# Reading the interface between a minibinder and a Streptomyces anti-sigma factor antagonist

The starting design was an 80-residue minibinder that laid two helices against its target, an anti-sigma factor antagonist from Streptomyces.

Target sequence: MNDIPREDRPNHLSVQPRVVDGVLVVTVEGEIDHDVKDLLNQALLSDDGAPPPRIVADLSGVTFMDSSGINVFVTTHRRVSGAQGWLRIAGAQESVVRLLQLVGIDEIIPCHRTVEEALNA

Starting binder: SNFMTPKEKERKRLKDEVLDILEDQQFALLRLLAEMKDVAHEKGSKEALKEIKEIEMAVIKVLHGLRQSLNSLIDKLIPN

Co-folded model of the target and the binder:
Amino acid sequence: MNDIPREDRPNHLSVQPRVVDGVLVVTVEGEIDHDVKDLLNQALLSDDGAPPPRIVADLSGVTFMDSSGINVFVTTHRRVSGAQGWLRIAGAQESVVRLLQLVGIDEIIPCHRTVEEALNA
Amino acid sequence: SNFMTPKEKERKRLKDEVLDILEDQQFALLRLLAEMKDVAHEKGSKEALKEIKEIEMAVIKVLHGLRQSLNSLIDKLIPN
Repeated sequence: MNDIPREDRPNHLSVQPRVVDGVLVVTVEGEIDHDVKDLLNQALLSDDGAPPPRIVADLSGVTFMDSSGINVFVTTHRRVSGAQGWLRIAGAQESVVRLLQLVGIDEIIPCHRTVEEALNA
Repeated sequence: SNFMTPKEKERKRLKDEVLDILEDQQFALLRLLAEMKDVAHEKGSKEALKEIKEIEMAVIKVLHGLRQSLNSLIDKLIPN
């Protein structure tokens, strides 16, 4: 009898990458914390190598984010900027916007209300 | 294509430099704390995780306050 459940429960975050006109759009839903940081990071690394890398992180479904999310987005931003690309954030809810403003990231990573605005920026 | 005055351009340049310097320091500290958080998770130490989160917020708040103070000083030194 084995009643020990599996401990990997990253199901509180869903990530759905897709490519729109050469731009990687990553739709993120749920809570961004330490337990799911690698899942998020892998999705942001899934661009198809179309240089320069261009990424929109759609955070419209994100209800919580801590410093784990900040670290992933800053790391991604530095990576794509070093390759002459860009990272843009779309649809972040008020609590996430407030965190981004507190850490100053909103002045470095452009934040847009919608994915459409981020794609057309 | 912006119609910024010379004073506005000077303030913006200094504020951008403040942002760049402080964001580099914040990122370095948050990455270090993320490495410590990884270790704390591996060891199952909830006490260490709590302490790391407190330090994390302190770093963020101190650097935010410093950025705001430096920006305010720039405005006073370079008025319209």

All structures and binding effects described here were computed, and would take experiments to confirm.

Helix 1 of the binder supplied most of the interface. At one end, its L19, E23 and Q26 met the target stretch from V103 to I108. In the middle, its D24, F27 and L30 faced target N71, V74 and R78. At the other end, binder K37, D38 and H41 reached target H34, K37 and S67 (both chains had a lysine at position 37). On helix 2, binder E56 hydrogen-bonded to target S67, while I60, H64 and R67 lay along target Q101 to V103.

Each step made one mutation in the binder and was compared with the baseline, the best design up to that point.

## Along helix 1 and around target S67

Step 1 changed A to E at position 34. Compared with the starting design, this binder showed a large gain in predicted affinity. The alanine had only grazed target N71. Glutamate reached farther, forming a salt bridge with target K37 and hydrogen bonds with target S68 and N71, and the binder's own K37 gained a hydrogen bond to S68. A carboxylate suits such a cluster of positive charge and hydrogen-bond donors, which probably outweighed a new approach of binder R31 to the similarly charged target R78. E34 was carried forward.

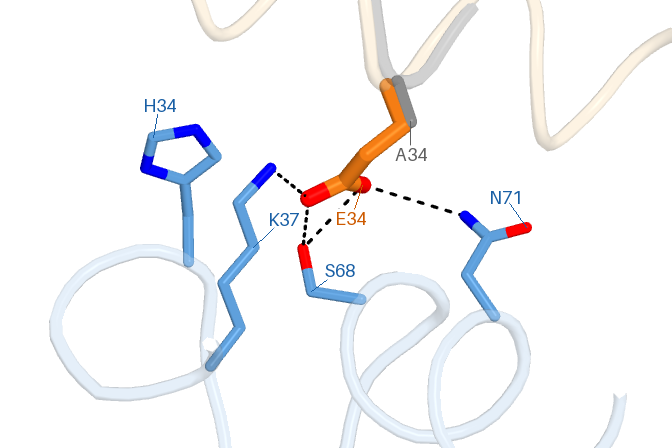
A to E at position 34, with the old side chain in gray, the new one in orange, and target H34, K37, S68 and N71 in blue. Only one of the repeated predictions is pictured each time, with dashes for its possible hydrogen bonds; the text follows the consensus of the predictions, so the two can differ.

Step 2 tried L to T at position 19, which worsened modelled binding sharply. Leucine had rested against target E107, whereas the shorter threonine hardly reached it. Binder E23 also left target G104 and came near the negative charge of E107. Even a charged residue offers a hydrocarbon stem for packing, and leucine may have been using it. L19 stayed.

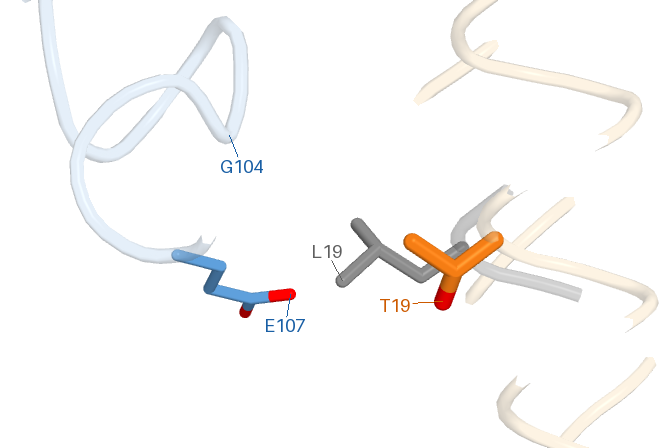
L to T at position 19, beside target G104 and E107.

The short version for step 3, E to H at position 56: much worse predicted binding. Glutamate had hydrogen-bonded to target S67, but the histidine variant could not be placed reliably on the target, so there were no new contacts to interpret. A bulky ring may have been hard to fit there. The mutation was dropped.

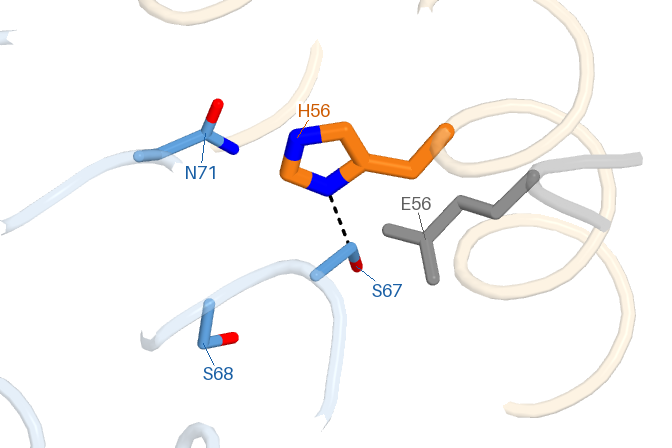
E to H at position 56, with target S67, S68 and N71.

In step 4, the binder carrying L to Y at position 30 showed a loss of predicted affinity relative to the baseline. The backbone hydrogen bond to target N71 survived, and the ring added contact with target S67 and I70. However, binder E34 lost its hydrogen bond to N71 and binder E23 left target G104. Binder E56 engaged S67 more closely but also approached the negative target D66. The ring seemed to gain its contacts at its neighbors' expense, and L30 remained.

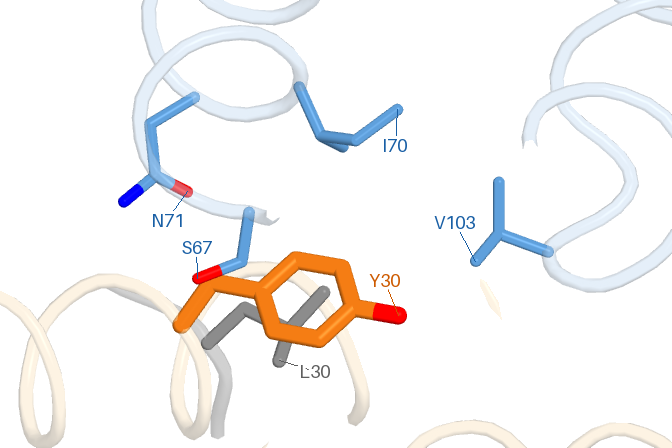
L to Y at position 30, near target S67, I70, N71 and V103.

Step 5 brought E to W at position 34, which was predicted to weaken binding severely. Glutamate had tied together target K37, S68 and N71; with tryptophan, no dependable arrangement of the complex emerged. A large, neutral indole cannot form the salt bridge and plausibly fitted this polar site poorly. E34 was retained.

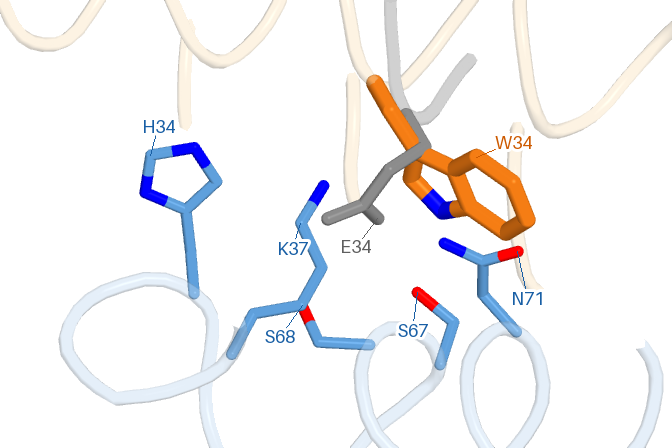
E to W at position 34, among target H34, K37, S67, S68 and N71.

## The aspartates facing target R78 and K37

For step 6, D to N at position 24, the prediction in brief was little or no change in binding. The salt bridge with target R78 became a hydrogen bond, and binder E34 lost its hydrogen bond to target N71. A neutral amide did about as well as the acid, suggesting that this charge pair contributed little. The baseline kept D24.

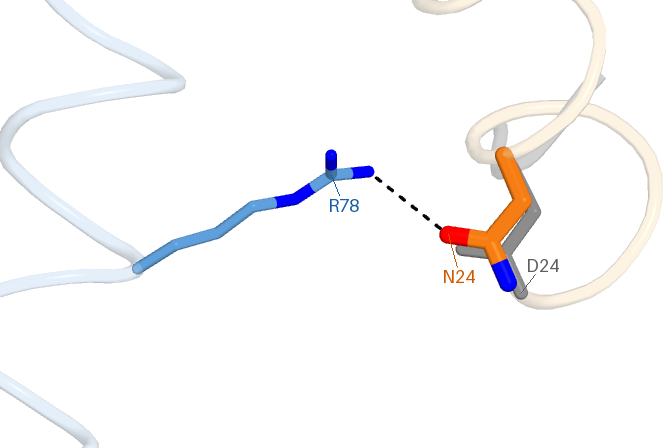
D to N at position 24, opposite target R78.

Against the baseline, the step 7 binder, carrying D to L at position 38, showed a large loss of computed affinity. Aspartate had made a hydrogen bond to target H34 and a salt bridge with target K37. Leucine merely leaned on H34, and binder K37 lost its contacts with target H34 and S68. New contact between binder L30 and target S67, and the separation of binder R31 from target R78, did not compensate. This end of the interface appeared to depend on polar pairing, and D38 stayed.

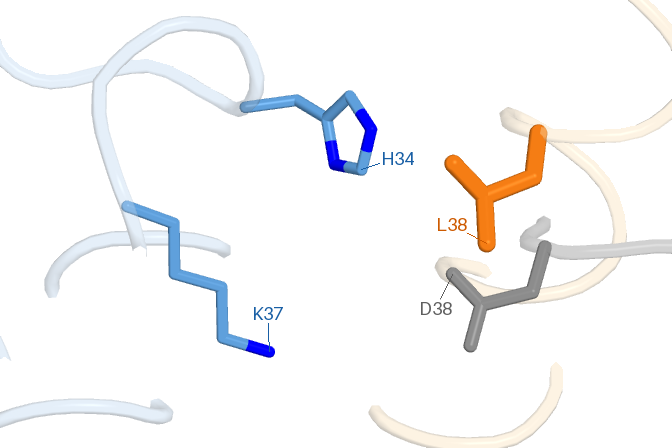
D to L at position 38, next to target H34 and K37.

Step 8 introduced D to P at position 24, which left predicted binding about where it was. Proline scarcely reached target R78, but binder E23 formed a salt bridge with that arginine while leaving target G104, and binder R31 no longer crowded its charge. These shifts may have offset the loss. Proline usually strains a helix, so its tolerance here made a poor general rule. It was not adopted.

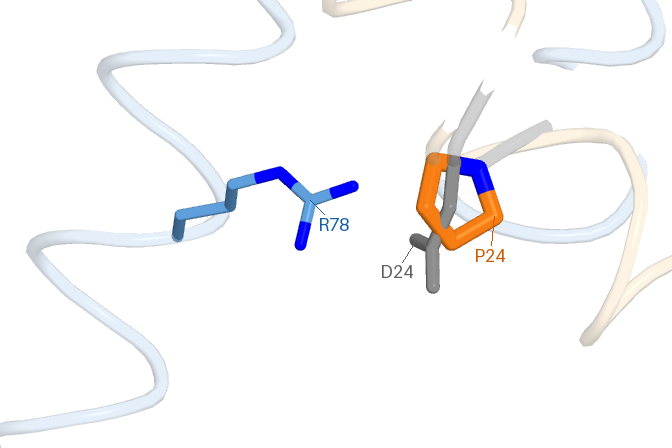
D to P at position 24, facing target R78.

## The target stretch from Q101 to I108

The short version for step 9, E to L at position 23: better modelled binding. Both side chains lay against target G104 and I108, so the partners stayed the same while the chemistry changed. Glycine and isoleucine offer no charge to repay the cost of stripping water from a carboxylate, which probably made leucine the better match. Binder F27 also gained contact with target N71, and binder R67 a hydrogen bond to the backbone of target V103. L23 joined E34 in the baseline.

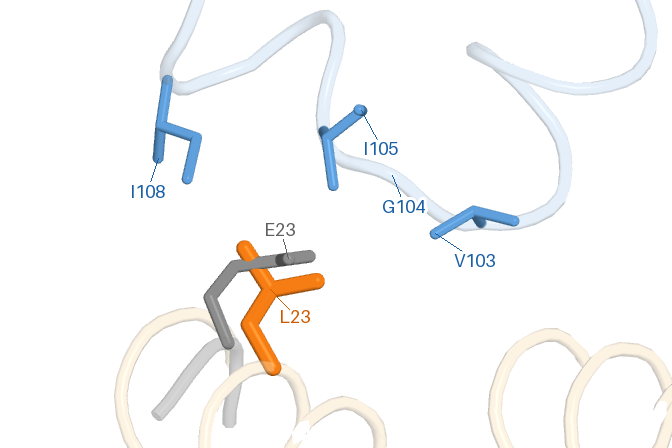
E to L at position 23, alongside target V103, G104, I105 and I108.

Compared with that baseline, the binder carrying L to N at position 23 lost predicted affinity in step 10. Where leucine had settled against target G104 and I108, asparagine only brushed them and V103. Binder F27 shifted from target N71 and R78 toward I70 and I105. Like glutamate, the polar amide seemed less suited than leucine to this nonpolar patch. L23 was kept.

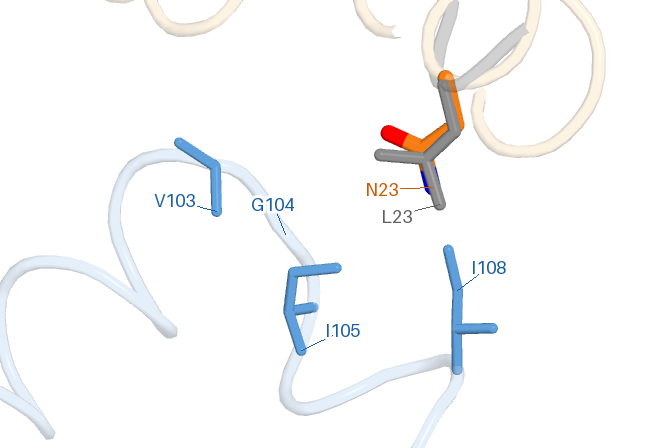
L to N at position 23, with target V103, G104, I105 and I108.

Step 11 tried R to V at position 67, which greatly worsened modelled binding. Arginine had donated a hydrogen bond to the backbone of target V103, while valine made no lasting contact. On the other helix, binder L23 lost target I108, and binder F27 lost target N71 and R78. The long arginine may therefore have helped seat the binder as a whole, and it stayed.

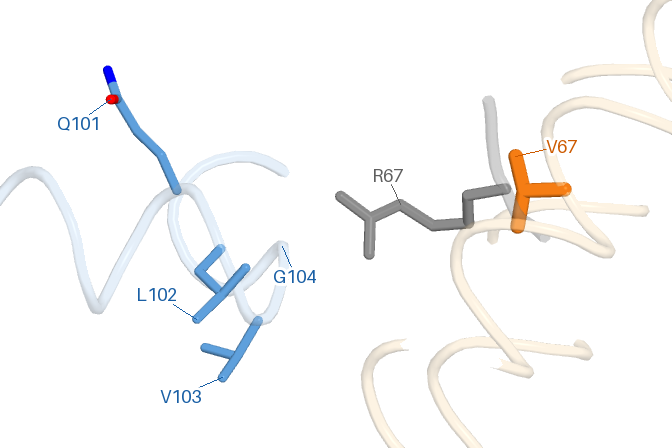
R to V at position 67, near target Q101, L102, V103 and G104.

## Between target S67 and V103

For step 12, L to N at position 30, the summary was no real change in predicted binding. In place of leucine's backbone hydrogen bond to target N71, asparagine hydrogen-bonded to target S67 and lay against both residues. Among other shifts, binder D20 gained a salt bridge with target R78, while binder L23 lost target G104 and I108 and binder Q26 lost its hydrogen bond to target V103. Gains and losses apparently cancelled, and the baseline was unchanged.

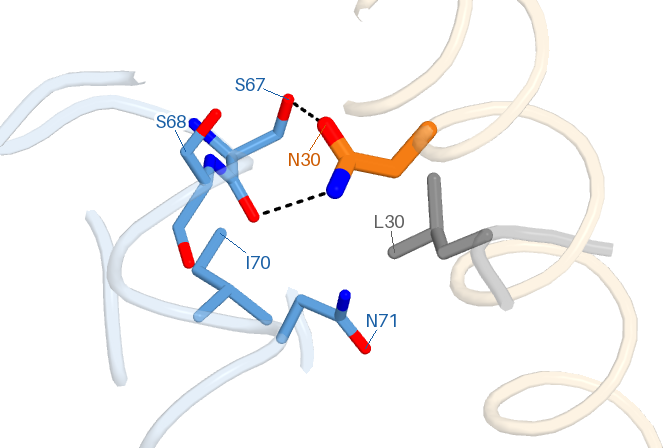
L to N at position 30, beside target S67, S68, I70 and N71.

In step 13, the binder carrying R to E at position 67 fell far below the baseline in predicted affinity. The hydrogen bond to the target V103 backbone vanished, and glutamate found no stable partner. Binder L23 and F27 lost the same contacts as with valine, although F27 gained target I70 and the binder R31 backbone bonded to target N71. Neither replacement side chain could donate a hydrogen bond to a backbone carbonyl, a plausible common cause. R67 remained.

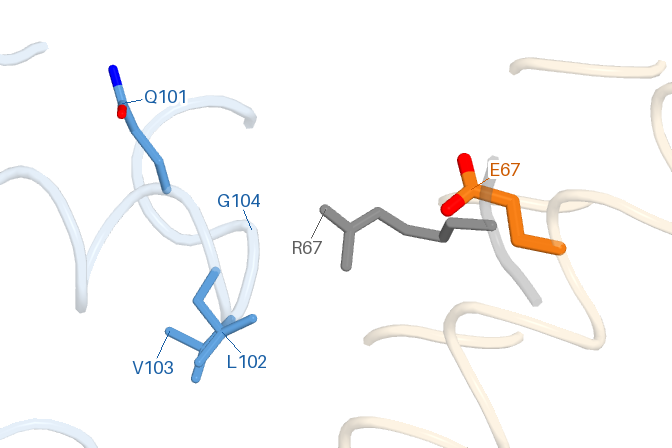
R to E at position 67, opposite target Q101, L102, V103 and G104.

Step 14 returned to L to Y at position 30, now with L23 present, and it was predicted to worsen binding greatly. Tyrosine touched target S67, but the backbone hydrogen bond to target N71 was gone. Binder L19 lost target E107, and binder L23 traded target G104 and I108 for I105. New bonds from binder D20 to target R78 did not make up the difference. In both backgrounds, the large ring seemed to disturb how helix 1 sat. It was dropped again.

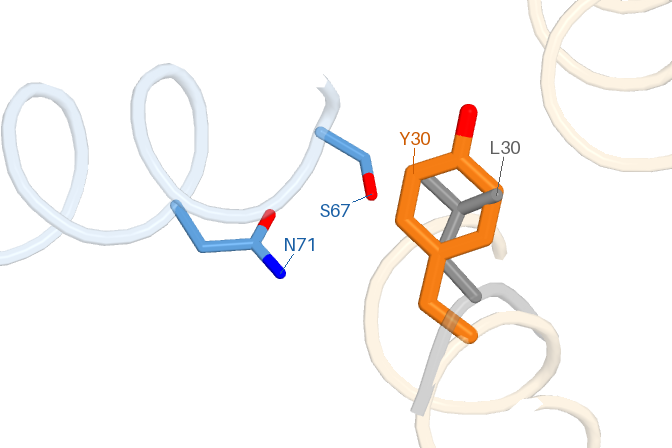
L to Y at position 30, with the old binder laid onto the new pose, near target S67 and N71.

The short version for step 15, I to F at position 60: binding was predicted to be much weaker. Phenylalanine kept isoleucine's contacts with target L102 and V103 and added S67 and L99. Yet hydrogen bonds disappeared between binder K37 and target S68 and between binder R67 and target V103. The ring may have acted as a wedge, touching more of the target while holding other groups away. I60 stayed.

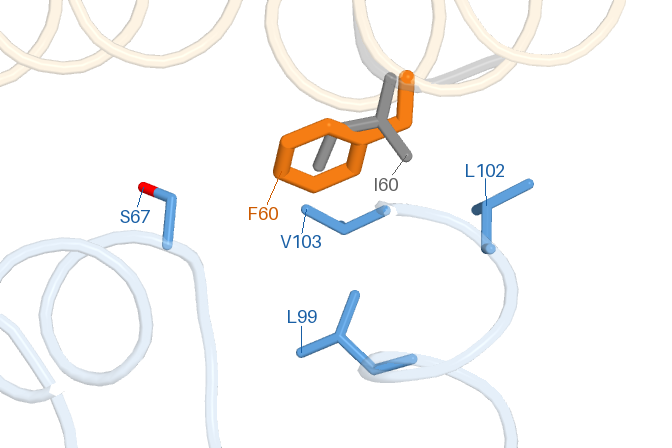
I to F at position 60, among target S67, L99, L102 and V103.

Relative to the baseline, the step 16 binder, carrying E to S at position 56, showed a gain in predicted affinity. Serine gave up glutamate's hydrogen bond and only skimmed target S67. Binder F27 moved from target N71 and R78 onto the nonpolar V103 and I108, binder L23 lost I108, and the binder R31 backbone bonded to N71. The local contacts did not explain the gain. Taken with the histidine result, it suggested that a small side chain let the binder settle more comfortably. S56 was carried forward.

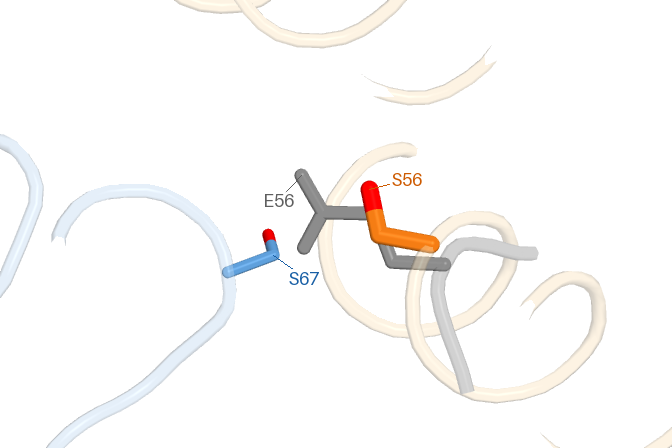
E to S at position 56, next to target S67.

Step 17 made the mutation L to I at position 30, which left computed binding essentially alone. Isoleucine rested against target N71, the backbone hydrogen bonds to it from binder positions 30 and 31 were lost, and binder F27 regained target R78. With leucine, asparagine and isoleucine faring alike, size seemed to matter more here than polarity. L30 was retained.

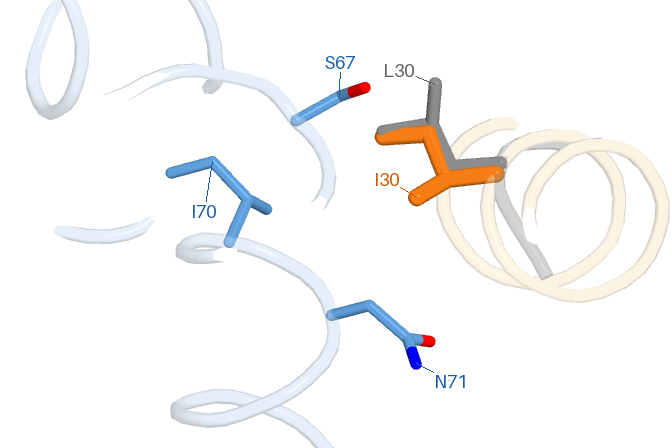
L to I at position 30, with target S67, I70 and N71.

For step 18, K to N at position 61, the brief answer was little or no change in predicted binding. Both side chains made only glancing contact with target L102, as expected of a position at the rim of the interface. Binder F27 lost target I108 without evident cost. The baseline kept K61.

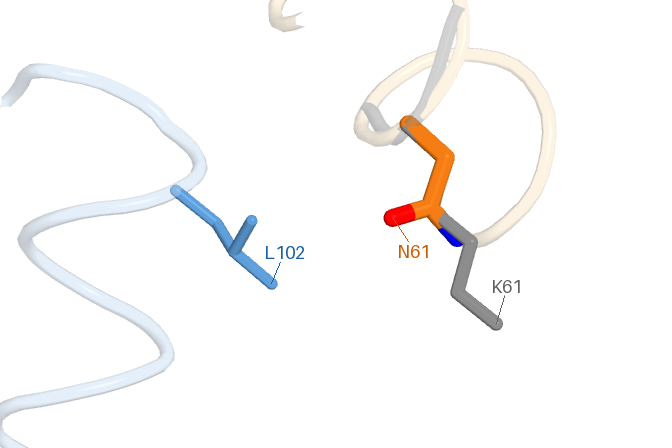
K to N at position 61, beside target L102.

## The interface as a whole

The best design overall came from step 16 and combined A to E at position 34, E to L at position 23 and E to S at position 56. It was predicted to bind far better than the start, and its interface was modelled with confidence.

Final binder: SNFMTPKEKERKRLKDEVLDILLDQQFALLRLLEEMKDVAHEKGSKEALKEIKEISMAVIKVLHGLRQSLNSLIDKLIPN

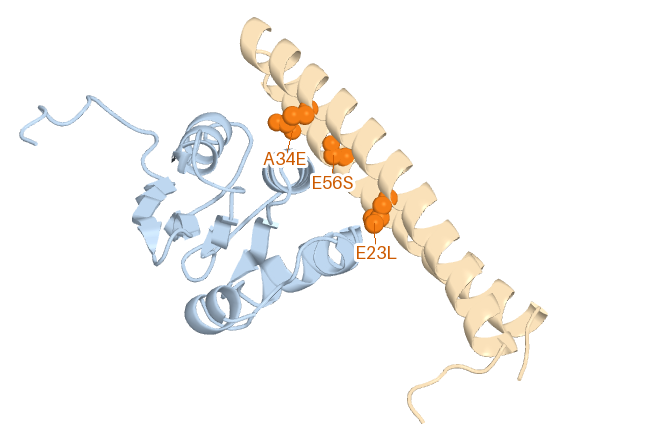
The whole final complex, with the target in pale blue, the binder in pale orange and the side chains that differ from the start as orange spheres.

The predictions favored a binder that matched two kinds of surface. Facing the polar target H34, K37 and S68, they preferred acidic side chains at binder positions 34 and 38. Along target L102 to I108, they preferred aliphatic ones: leucine at binder positions 19 and 23 and isoleucine at 60. They also favored a small residue at 56 and arginine at 67, although that arginine's hydrogen bond to the target backbone was not among the final contacts. Binder Q26, F27, K37, H41 and H64 contacted the target too, but were never varied.

Binder positions 24 and 61 tolerated the replacements tried, and position 30 accepted medium-sized side chains. The predictions argued against bulky rings at 30, 34, 56 and 60, polar residues at 19 and 23, a hydrophobic residue at 38, and short or acidic side chains at 67. They also gave no reward for extra contact at one position when it cost well-matched interactions elsewhere.